# Designing a nanobody against ribosomal protein bL17

The target is bacterial large ribosomal subunit protein bL17: MRHKVGQRKLHRSTSHRLAMLNNMVTSLLEHQAIRTTLPKAKEARKIAERIITLGKRGGLANVRLAARTVKDRDVLQKVFGEYKDRYASRPGGYTRIVRLGFRRGDAAEMALLELVDRPEKAAPVDTEAAAPAEETKAE

The starting nanobody, numbered sequentially along its chain, is: QVQLQESGGGLVQAGGSLRLSCAASGSITDDDDMTWYRQAPGKQREWVATMIDEDFKTYASSVEGRFTLSRDNAKNTVYLQMNSLKPEDTAVYYCNLLQDGVNYWGQGTQVTVSS

Predicted starting complex, target first:
């Protein structure tokens, strides 16, 4: 138990990071574009592409698999309806990342993570202010 | 190979109702998606609604609240109840089954809503 505090923080930090990533993916699928750091965008992209693939495959078993990540029923319904139709003919690459440069006074590179073929009028949601606050609050 | 048969289309006055049926030649399970599309002359195909089971149904915003999906498992048939019909609902309605990664299509049924 030489790292009990470190193991607890690492374990809680891993759980909070998974919850943060799931919330980011849910926000992406709801709003169709989010702003975040580049590393987070890359991780969220992998998850989002898998969720859209489940929607294209369809069926209740795949709904249940997607529900492990996407808890919002209305968003889940978009994945298995609207997005299934939108991406039916696309073999992959349902998302893209646009680099936005660095935040003022911060080394973190920012990025736009968005759904391909989204309505152009949909405004991106900034997820970075919520993510740090959620982790700080939970501690 | 699955075959789909749509029925129940026709001519109806605005504000009226129709019930479309999509009968499959084979079993439909909860692993299968039944989807309705429609296509008006000169327009792209439009997604209308998808049913996976009685507890998972999703609708295009243009029809939500007016259209309702249901199924009869004994008949391998999915229904689209269309209420409060509008002239813009006029289209050929197509049934689609997604089963084991394969899409099956019916031939369509015409719905015409007069003003």
């Amino acid at each position: 138990m030489r790292h009990k505090v470190g193991q607890r923080k690492l374990h809680r930090s891993t759980s909070h990071r998974l919850a943060m990533l799931n919330n980011m993916v849910t926000s992406l699928l709801e709003h169709q574009a989010i702003r975040t750091t580049l590393p987070k965008a890359k991780e969220a992209r992998k998850i989002a592409e898998r969720i859209i693939t489940l929607g294209k495959r369809g069926g209740l078993a795949n709904v249940r698999l997607a529900a492990r990540t996407v808890k919002d029923r209305d968003v889940l319904q978009k994945v298995f309806g609207e997005y299934k139709d939108r991406y039916a003919s696309r073999p992959g690459g349902y998302t893209r990342i646009v680099r936005l440069g660095f935040r003022r006074g911060d080394a973190a590179e920012m990025a736009l993570l968005e759904l391909v073929d989204r309505p152009e009028k949909a405004a991106p949601v900034d997820t970075e202010a919520a993510a740090p606050a959620e982790e700080t609050k939970a501690e | 190979q699955v075959q789909l048969q749509e029925s129940g289309g026709g001519l109806v006055q605005a504000g009226g109702s129709l019930r479309l049926s999509c009968a499959a030649s084979g079993s439909i399970t909860d692993d299968d998606d039944m989807t309705w599309y429609r296509q008006a002359p000169g327009k792209q195909r439009e997604w209308v609604a998808t049913m996976i089971d009685e507890d998972f149904k999703t609708y295009a915003s243009s029809v939500e609240g007016r259209f309702t999906l249901s199924r009869d498992n004994a008949k391998n048939t999915v229904y689209l109840q269309m209420n409060s019909l509008k002239p813009e609902d006029t289209a050929v309605y197509y049934c689609n089954l997604l089963q084991d990664g394969v899409n099956y299509w019916g031939q369509g049924t015409q719905v015409t809503v007069s003003s």

However plausible, the structures and binding effects described here are computed predictions, not measurements.

## 1. D53S+K57P+T58I+Q99R

What do three CDR2 mutations and a CDR3 arginine do to the starting design?

The variant is predicted to bind far worse. It has no reliable placement on the target, so its contacts cannot be read. Binder K57 originally makes a backbone hydrogen bond to target Q77. Proline restricts the backbone and lacks an amide hydrogen, which might disturb this region, though any of the mutations could be responsible.

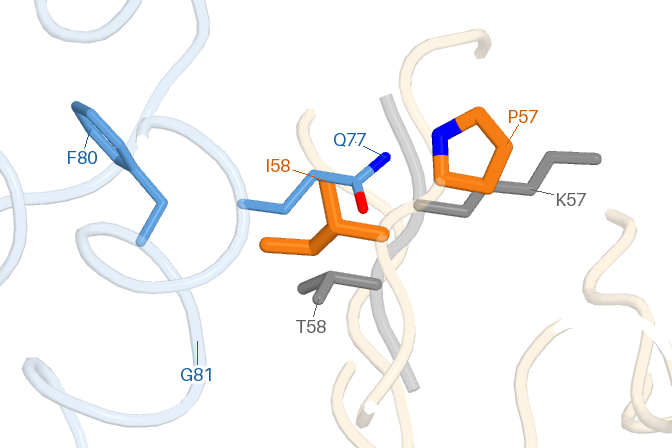
T58I and K57P beside target Q77, F80 and G81, with old side chains gray, new ones orange and target residues blue. Throughout, dashed lines are the polar contacts of just the one model drawn; only those that persist from model to model count as bonds in the text.

## 2. K57L+T58I

What if the same isoleucine comes with leucine at 57?

Predicted binding is about the same, and the start remains the working design. Binder L57 keeps the backbone bond to target Q77. Where T58 rests only against Q77, the more hydrophobic I58 also reaches target F80 and G81. Binder I52 gains target V63, but binder Y37 loses its hydrogen bond to target D85, so the changes may offset each other.

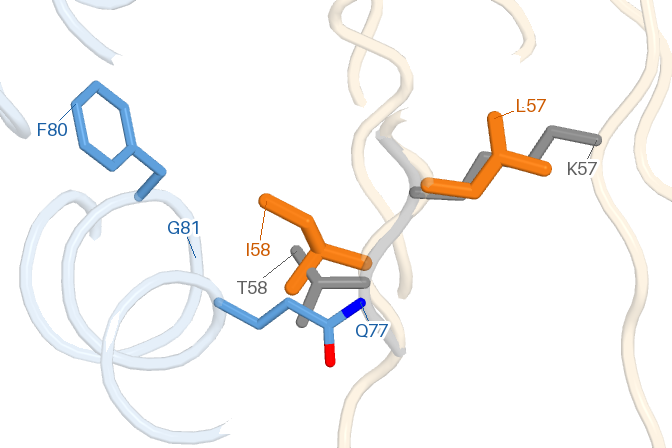
T58I and K57L near target Q77, F80 and G81.

## 3. D53S+T58I

And if the isoleucine is paired with serine at 53?

The modelled interface improves greatly, and this becomes the working design. Binder I58 again spreads across target Q77, F80 and G81, and the Y37 bond is again lost. Binder residue 53 only grazes target L60 before and after, so contacts do not explain the gain. Comparison with variant 2 suggests that removing this negative charge helps, although the two also differ at 57.

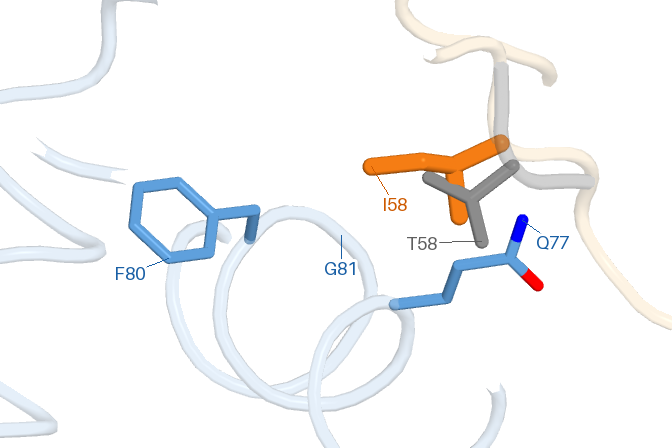
T58I with target Q77, F80 and G81.

## 4. T35S+L98Q

How does a smaller CDR1 residue fare with a polar one in CDR3?

The pair scores far below the working design. Binder L98 only brushes the target, whereas Q98 hydrogen-bonds to target K84 and the backbone of R57. However, S35 gives up a faint touch on K84, and binder W47 loses its packing against target E82. New hydrogen bonds do not guarantee a better interface.

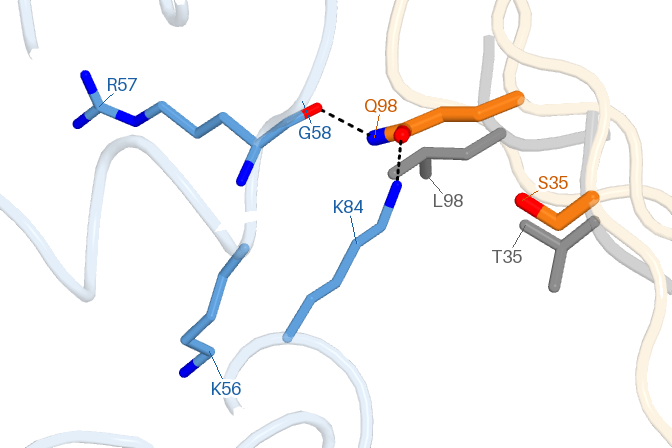
L98Q and T35S near target K56, R57, G58 and K84.

## 5. L98Q+G101S

What happens when that glutamine comes with a second CDR3 mutation?

The predicted loss is large, and the binding geometry is uncertain. Binder G101 has no lasting contact with the target, so any harm from serine may come through loop shape, since glycine allows conformations that other residues resist.

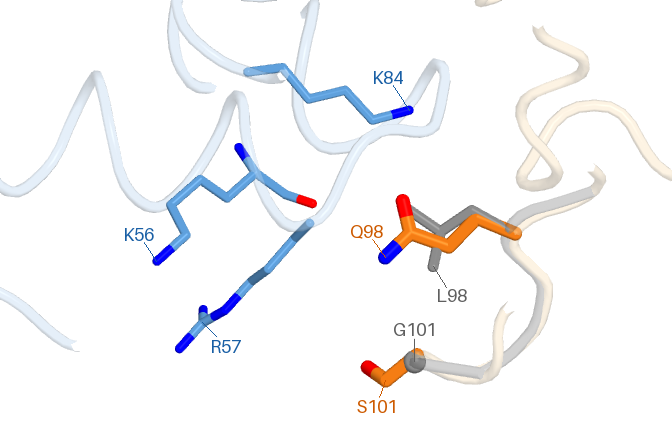
L98Q and G101S, laid onto the earlier design's pose, near target K56, R57 and K84.

## 6. D32P+F56T+K57N+I58F

Can CDR2's aromatic ring move from 56 to 58, alongside a new asparagine and a CDR1 proline?

This is a much poorer predicted binder, with no dependable pose. In the working design, F56 lies against target V63, R73, L76, Q77 and F80. Threonine probably cannot cover this largely hydrophobic patch, and a ring at 58 may crowd the helix at target G81.

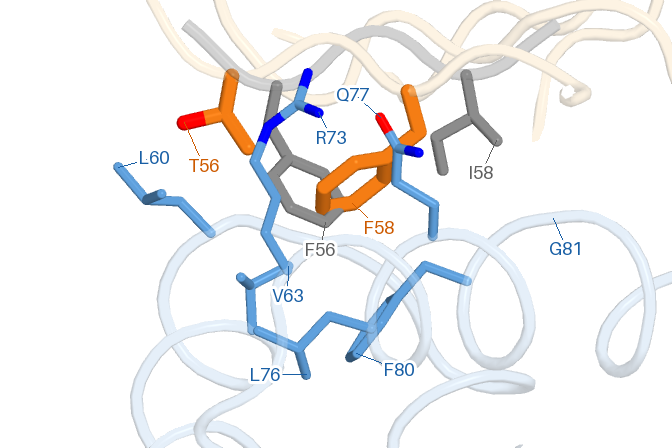
I58F and F56T with target residues including V63, L76, Q77, F80 and G81.

## 7. D33S+I52L+D55N+L98M

What comes of removing two acidic side chains and exchanging two hydrophobic ones?

The modelled interface deteriorates sharply, leaving no trustworthy arrangement. Serine cannot keep the salt bridge from binder D33 to target K84. Leucine branches differently from I52 and may fit less well against target G59, L60, V63 and F80. The individual effects cannot be separated.

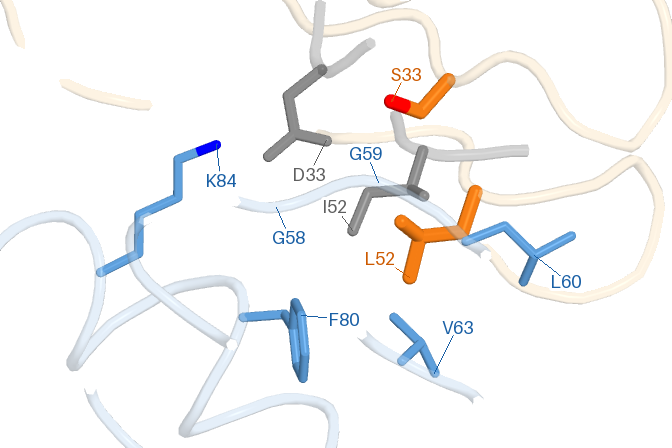
I52L and D33S near target G58, G59, L60, V63, F80 and K84.

## 8. D33T+K57L+L98Q+Q99K

How do threonine at 33 and lysine at 99 combine with two mutations seen earlier?

The variant is predicted to bind better and becomes the working design. Binder T33 keeps the hydrogen bond to the backbone of target G59, giving up packing on G58 and the salt bridge to K84. Binder Q98 now bonds to target K84 and the backbone of K56.

Glutamine may suit 98 better once D33 no longer competes for that lysine, but no variant isolates this. The gain comes although binder L57 loses the bond to target Q77, binder F56 leaves target F80, and K99 makes no steady contact.

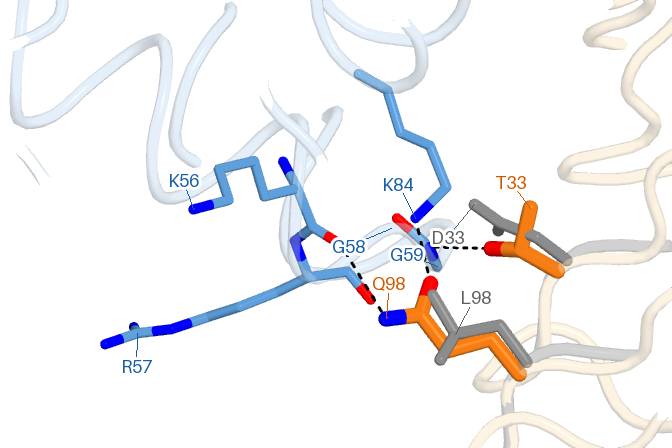
D33T and L98Q among target K56, R57, G58, G59 and K84.

## 9. D31M+F56A+I58L+Q98E

What follows from changing all three loops, with alanine at 56 and an acid at 98?

A large predicted loss follows, with no credible binding mode. Alanine removes the ring that covers target V63, L76 and Q77, a likely cost. Binder E98 could attract target K84, but unlike glutamine its side chain cannot donate a hydrogen bond to a backbone carbonyl.

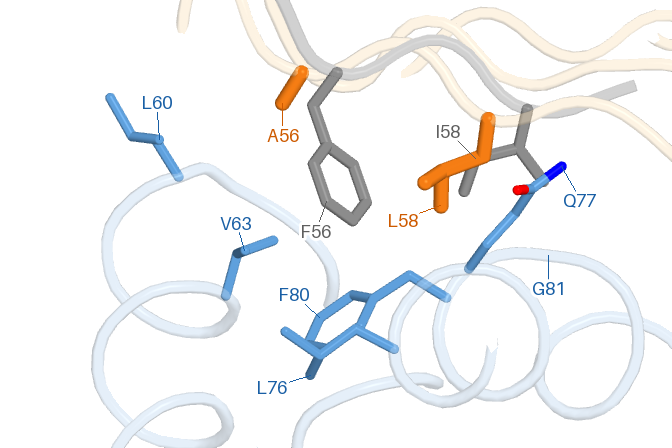
F56A and I58L beside target L60, V63, L76, Q77, F80 and G81.

## 10. D31S+T33S+S53D+I58M

Where do two CDR1 serines, aspartate at 53 and methionine at 58 leave the design?

It scores far below the working design and cannot be placed with confidence. Flexible methionine may pack less snugly than binder I58 on target Q77, F80 and G81. The variant also restores the charge removed in variant 3, another possible cause.

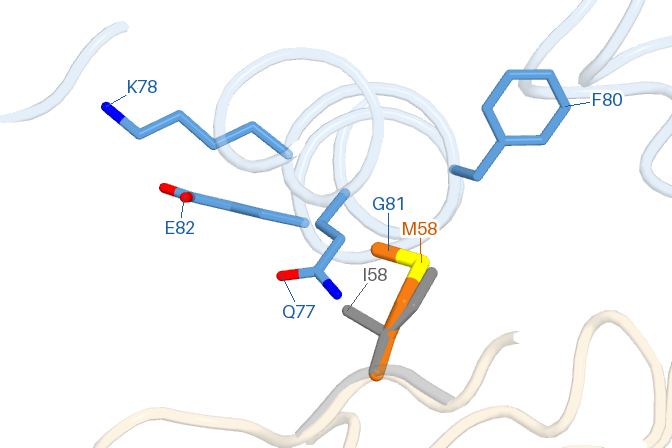
I58M, laid onto the earlier design's pose, with target Q77, K78, F80, G81 and E82.

## 11. D32E+I52L+S53G+F56Y

How much do four chemically modest mutations in CDR1 and CDR2 matter?

Together they make a far poorer predicted binder. Binder L52 keeps target G59 and F80 but loses L60 and V63. Binder Y56 keeps target V63 while trading L76 and Q77 for L60 and R73. The backbone bond between binder D30 and target L60 also disappears, suggesting that small changes of shape shift the fit.

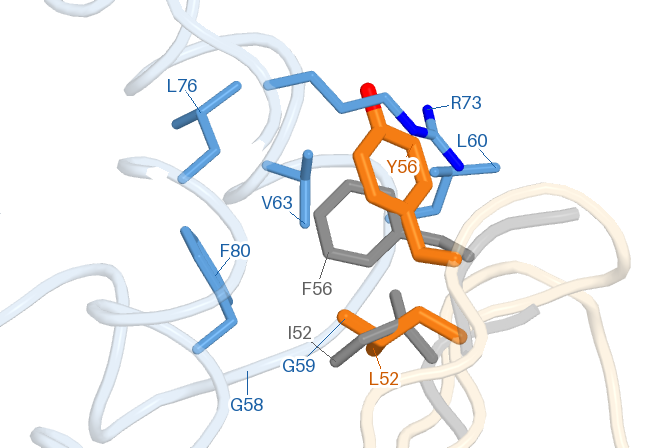
F56Y and I52L with target residues including L60, V63, R73, L76 and F80.

## 12. D30F+F56I

What if CDR1 gains a ring while CDR2 gives one up?

The variant is predicted to bind much worse, and its pose is unresolved. Binder D30 normally sits against target L60, backbone bonded to backbone, where extra bulk could interfere. Isoleucine keeps 56 hydrophobic but may lack the reach of phenylalanine.

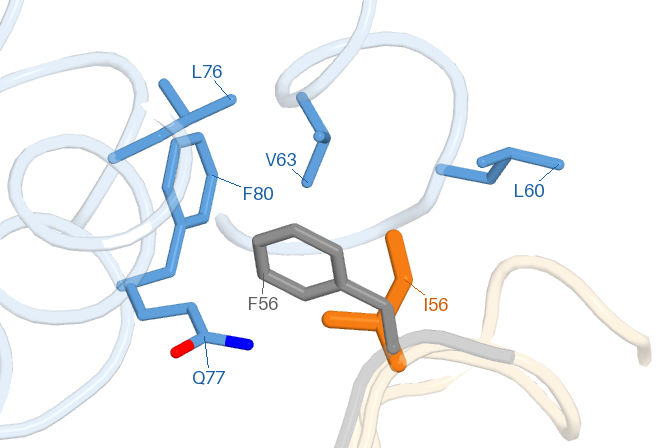
F56I near target L60, V63, L76, Q77 and F80.

## 13. S53D+L57K+I58T+Q98L

What happens when only T33 and K99 are retained from the accepted mutations?

The modelled interface deteriorates severely, with no reliable orientation remaining. Threonine at 58 previously covered less of the target helix, and leucine at 98 cannot make glutamine's side-chain hydrogen bonds. The four reverted positions appear to matter as a group.

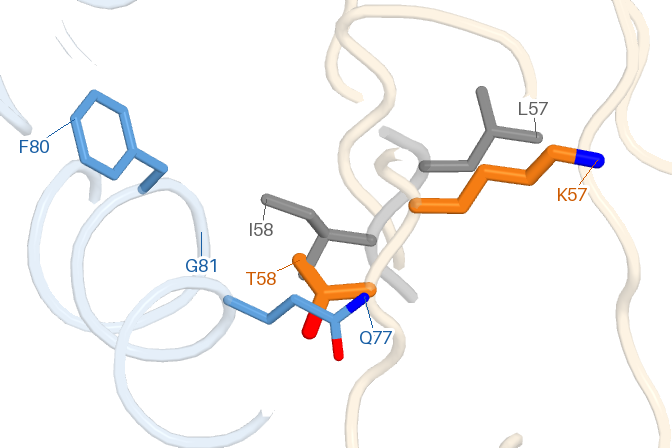
I58T and L57K beside target Q77, F80 and G81.

## 14. D31E+F56W

How does a larger ring at 56 do with a longer acid at 31?

The result is a large predicted loss and an uncertain pose. Binder D31 only skims target G59, so tryptophan is the likelier cause. It may be too bulky for the space F56 occupies beside target V63, L76 and Q77.

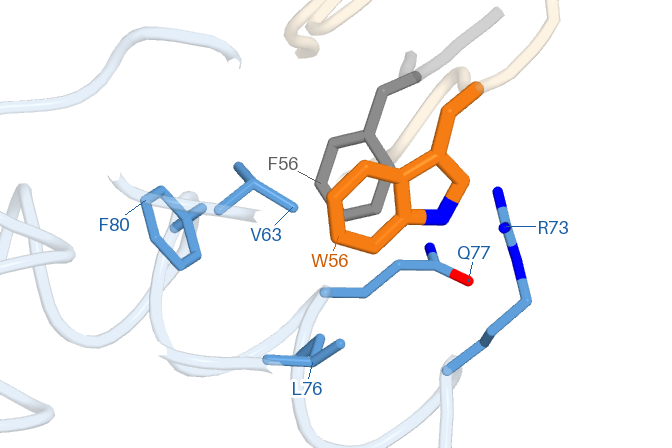
F56W with target V63, R73, L76, Q77 and F80.

## 15. D30Y+T50S+F56W+Q98F

What about a new aromatic residue in every loop, plus serine at 50?

This combination scores far below the working design and yields no convincing complex. Binder F98 cannot reproduce the hydrogen bonds to target K56 and K84, while Y30 and W56 may crowd close contacts. Binder T50 has only a marginal touch on target F80 to lose.

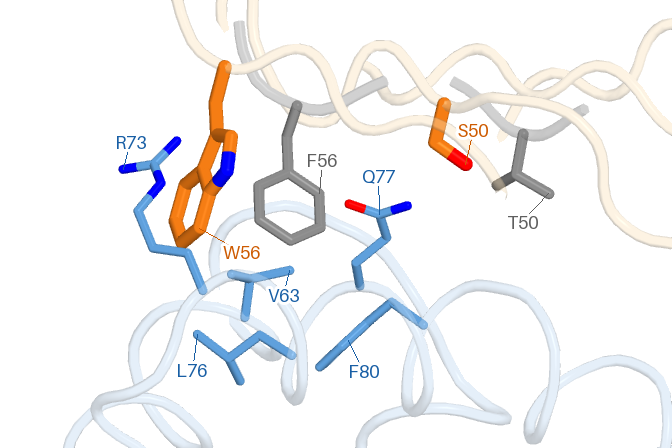
F56W and T50S near target V63, R73, L76, Q77 and F80.

## 16. D31W+T33R+I52V+L57F

What is the effect of enlarging three side chains and trimming the one at 52?

The variant is a much poorer predicted binder, without a well-defined placement. Binder R33 would bring positive charge near target K84, and V52 offers less surface to target L60, V63 and F80. Either could contribute.

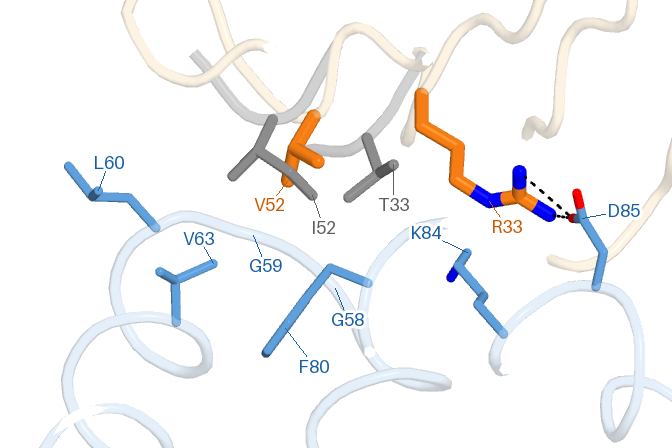
I52V and T33R with target residues including G59, L60, V63, F80 and K84.

## What the target wants from a binder

The best design is variant 8, which carries D33T+D53S+K57L+T58I+L98Q+Q99K and is predicted to bind far better than the start: QVQLQESGGGLVQAGGSLRLSCAASGSITDDDTMTWYRQAPGKQREWVATMISEDFLIYASSVEGRFTLSRDNAKNTVYLQMNSLKPEDTAVYYCNLQKDGVNYWGQGTQVTVSS

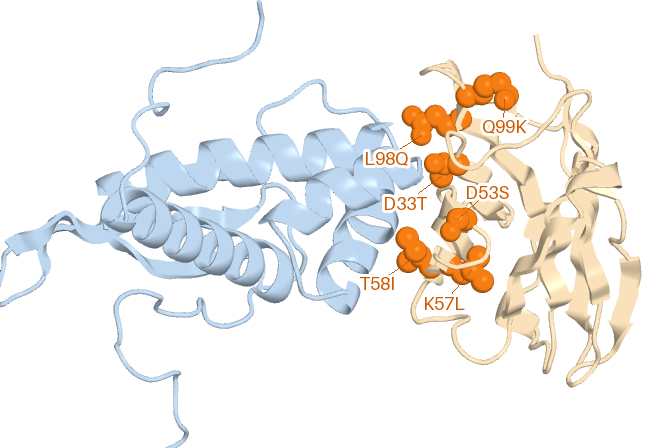
The final complex, with the target pale blue, the binder pale orange and side chains that differ from the start as orange spheres.

The predictions favor a closely fitted hydrophobic CDR2. Binder I52 lies on target G59, L60, V63 and F80, binder F56 on target V63, L76 and Q77, and binder I58 on target Q77, F80 and G81. Framework W47 extends the packing to target G81, E82 and D85.

Around this patch, they favor hydrogen bonds to the target's backbone: from the binder's D30 backbone to L60, from a small polar T33 to G59, and from the Q98 amide to K56. Q98 also reaches target K84, but features in a predicted gain only alongside T33, L57 and K99. Neutral serine appears preferable to aspartate at binder position 53.

The predictions argue against replacing binder F56, reshaping I52 or I58, putting a ring at 30, or introducing proline at 32 or 57. Each of these was tried only with other mutations, so they are patterns across variants rather than isolated effects.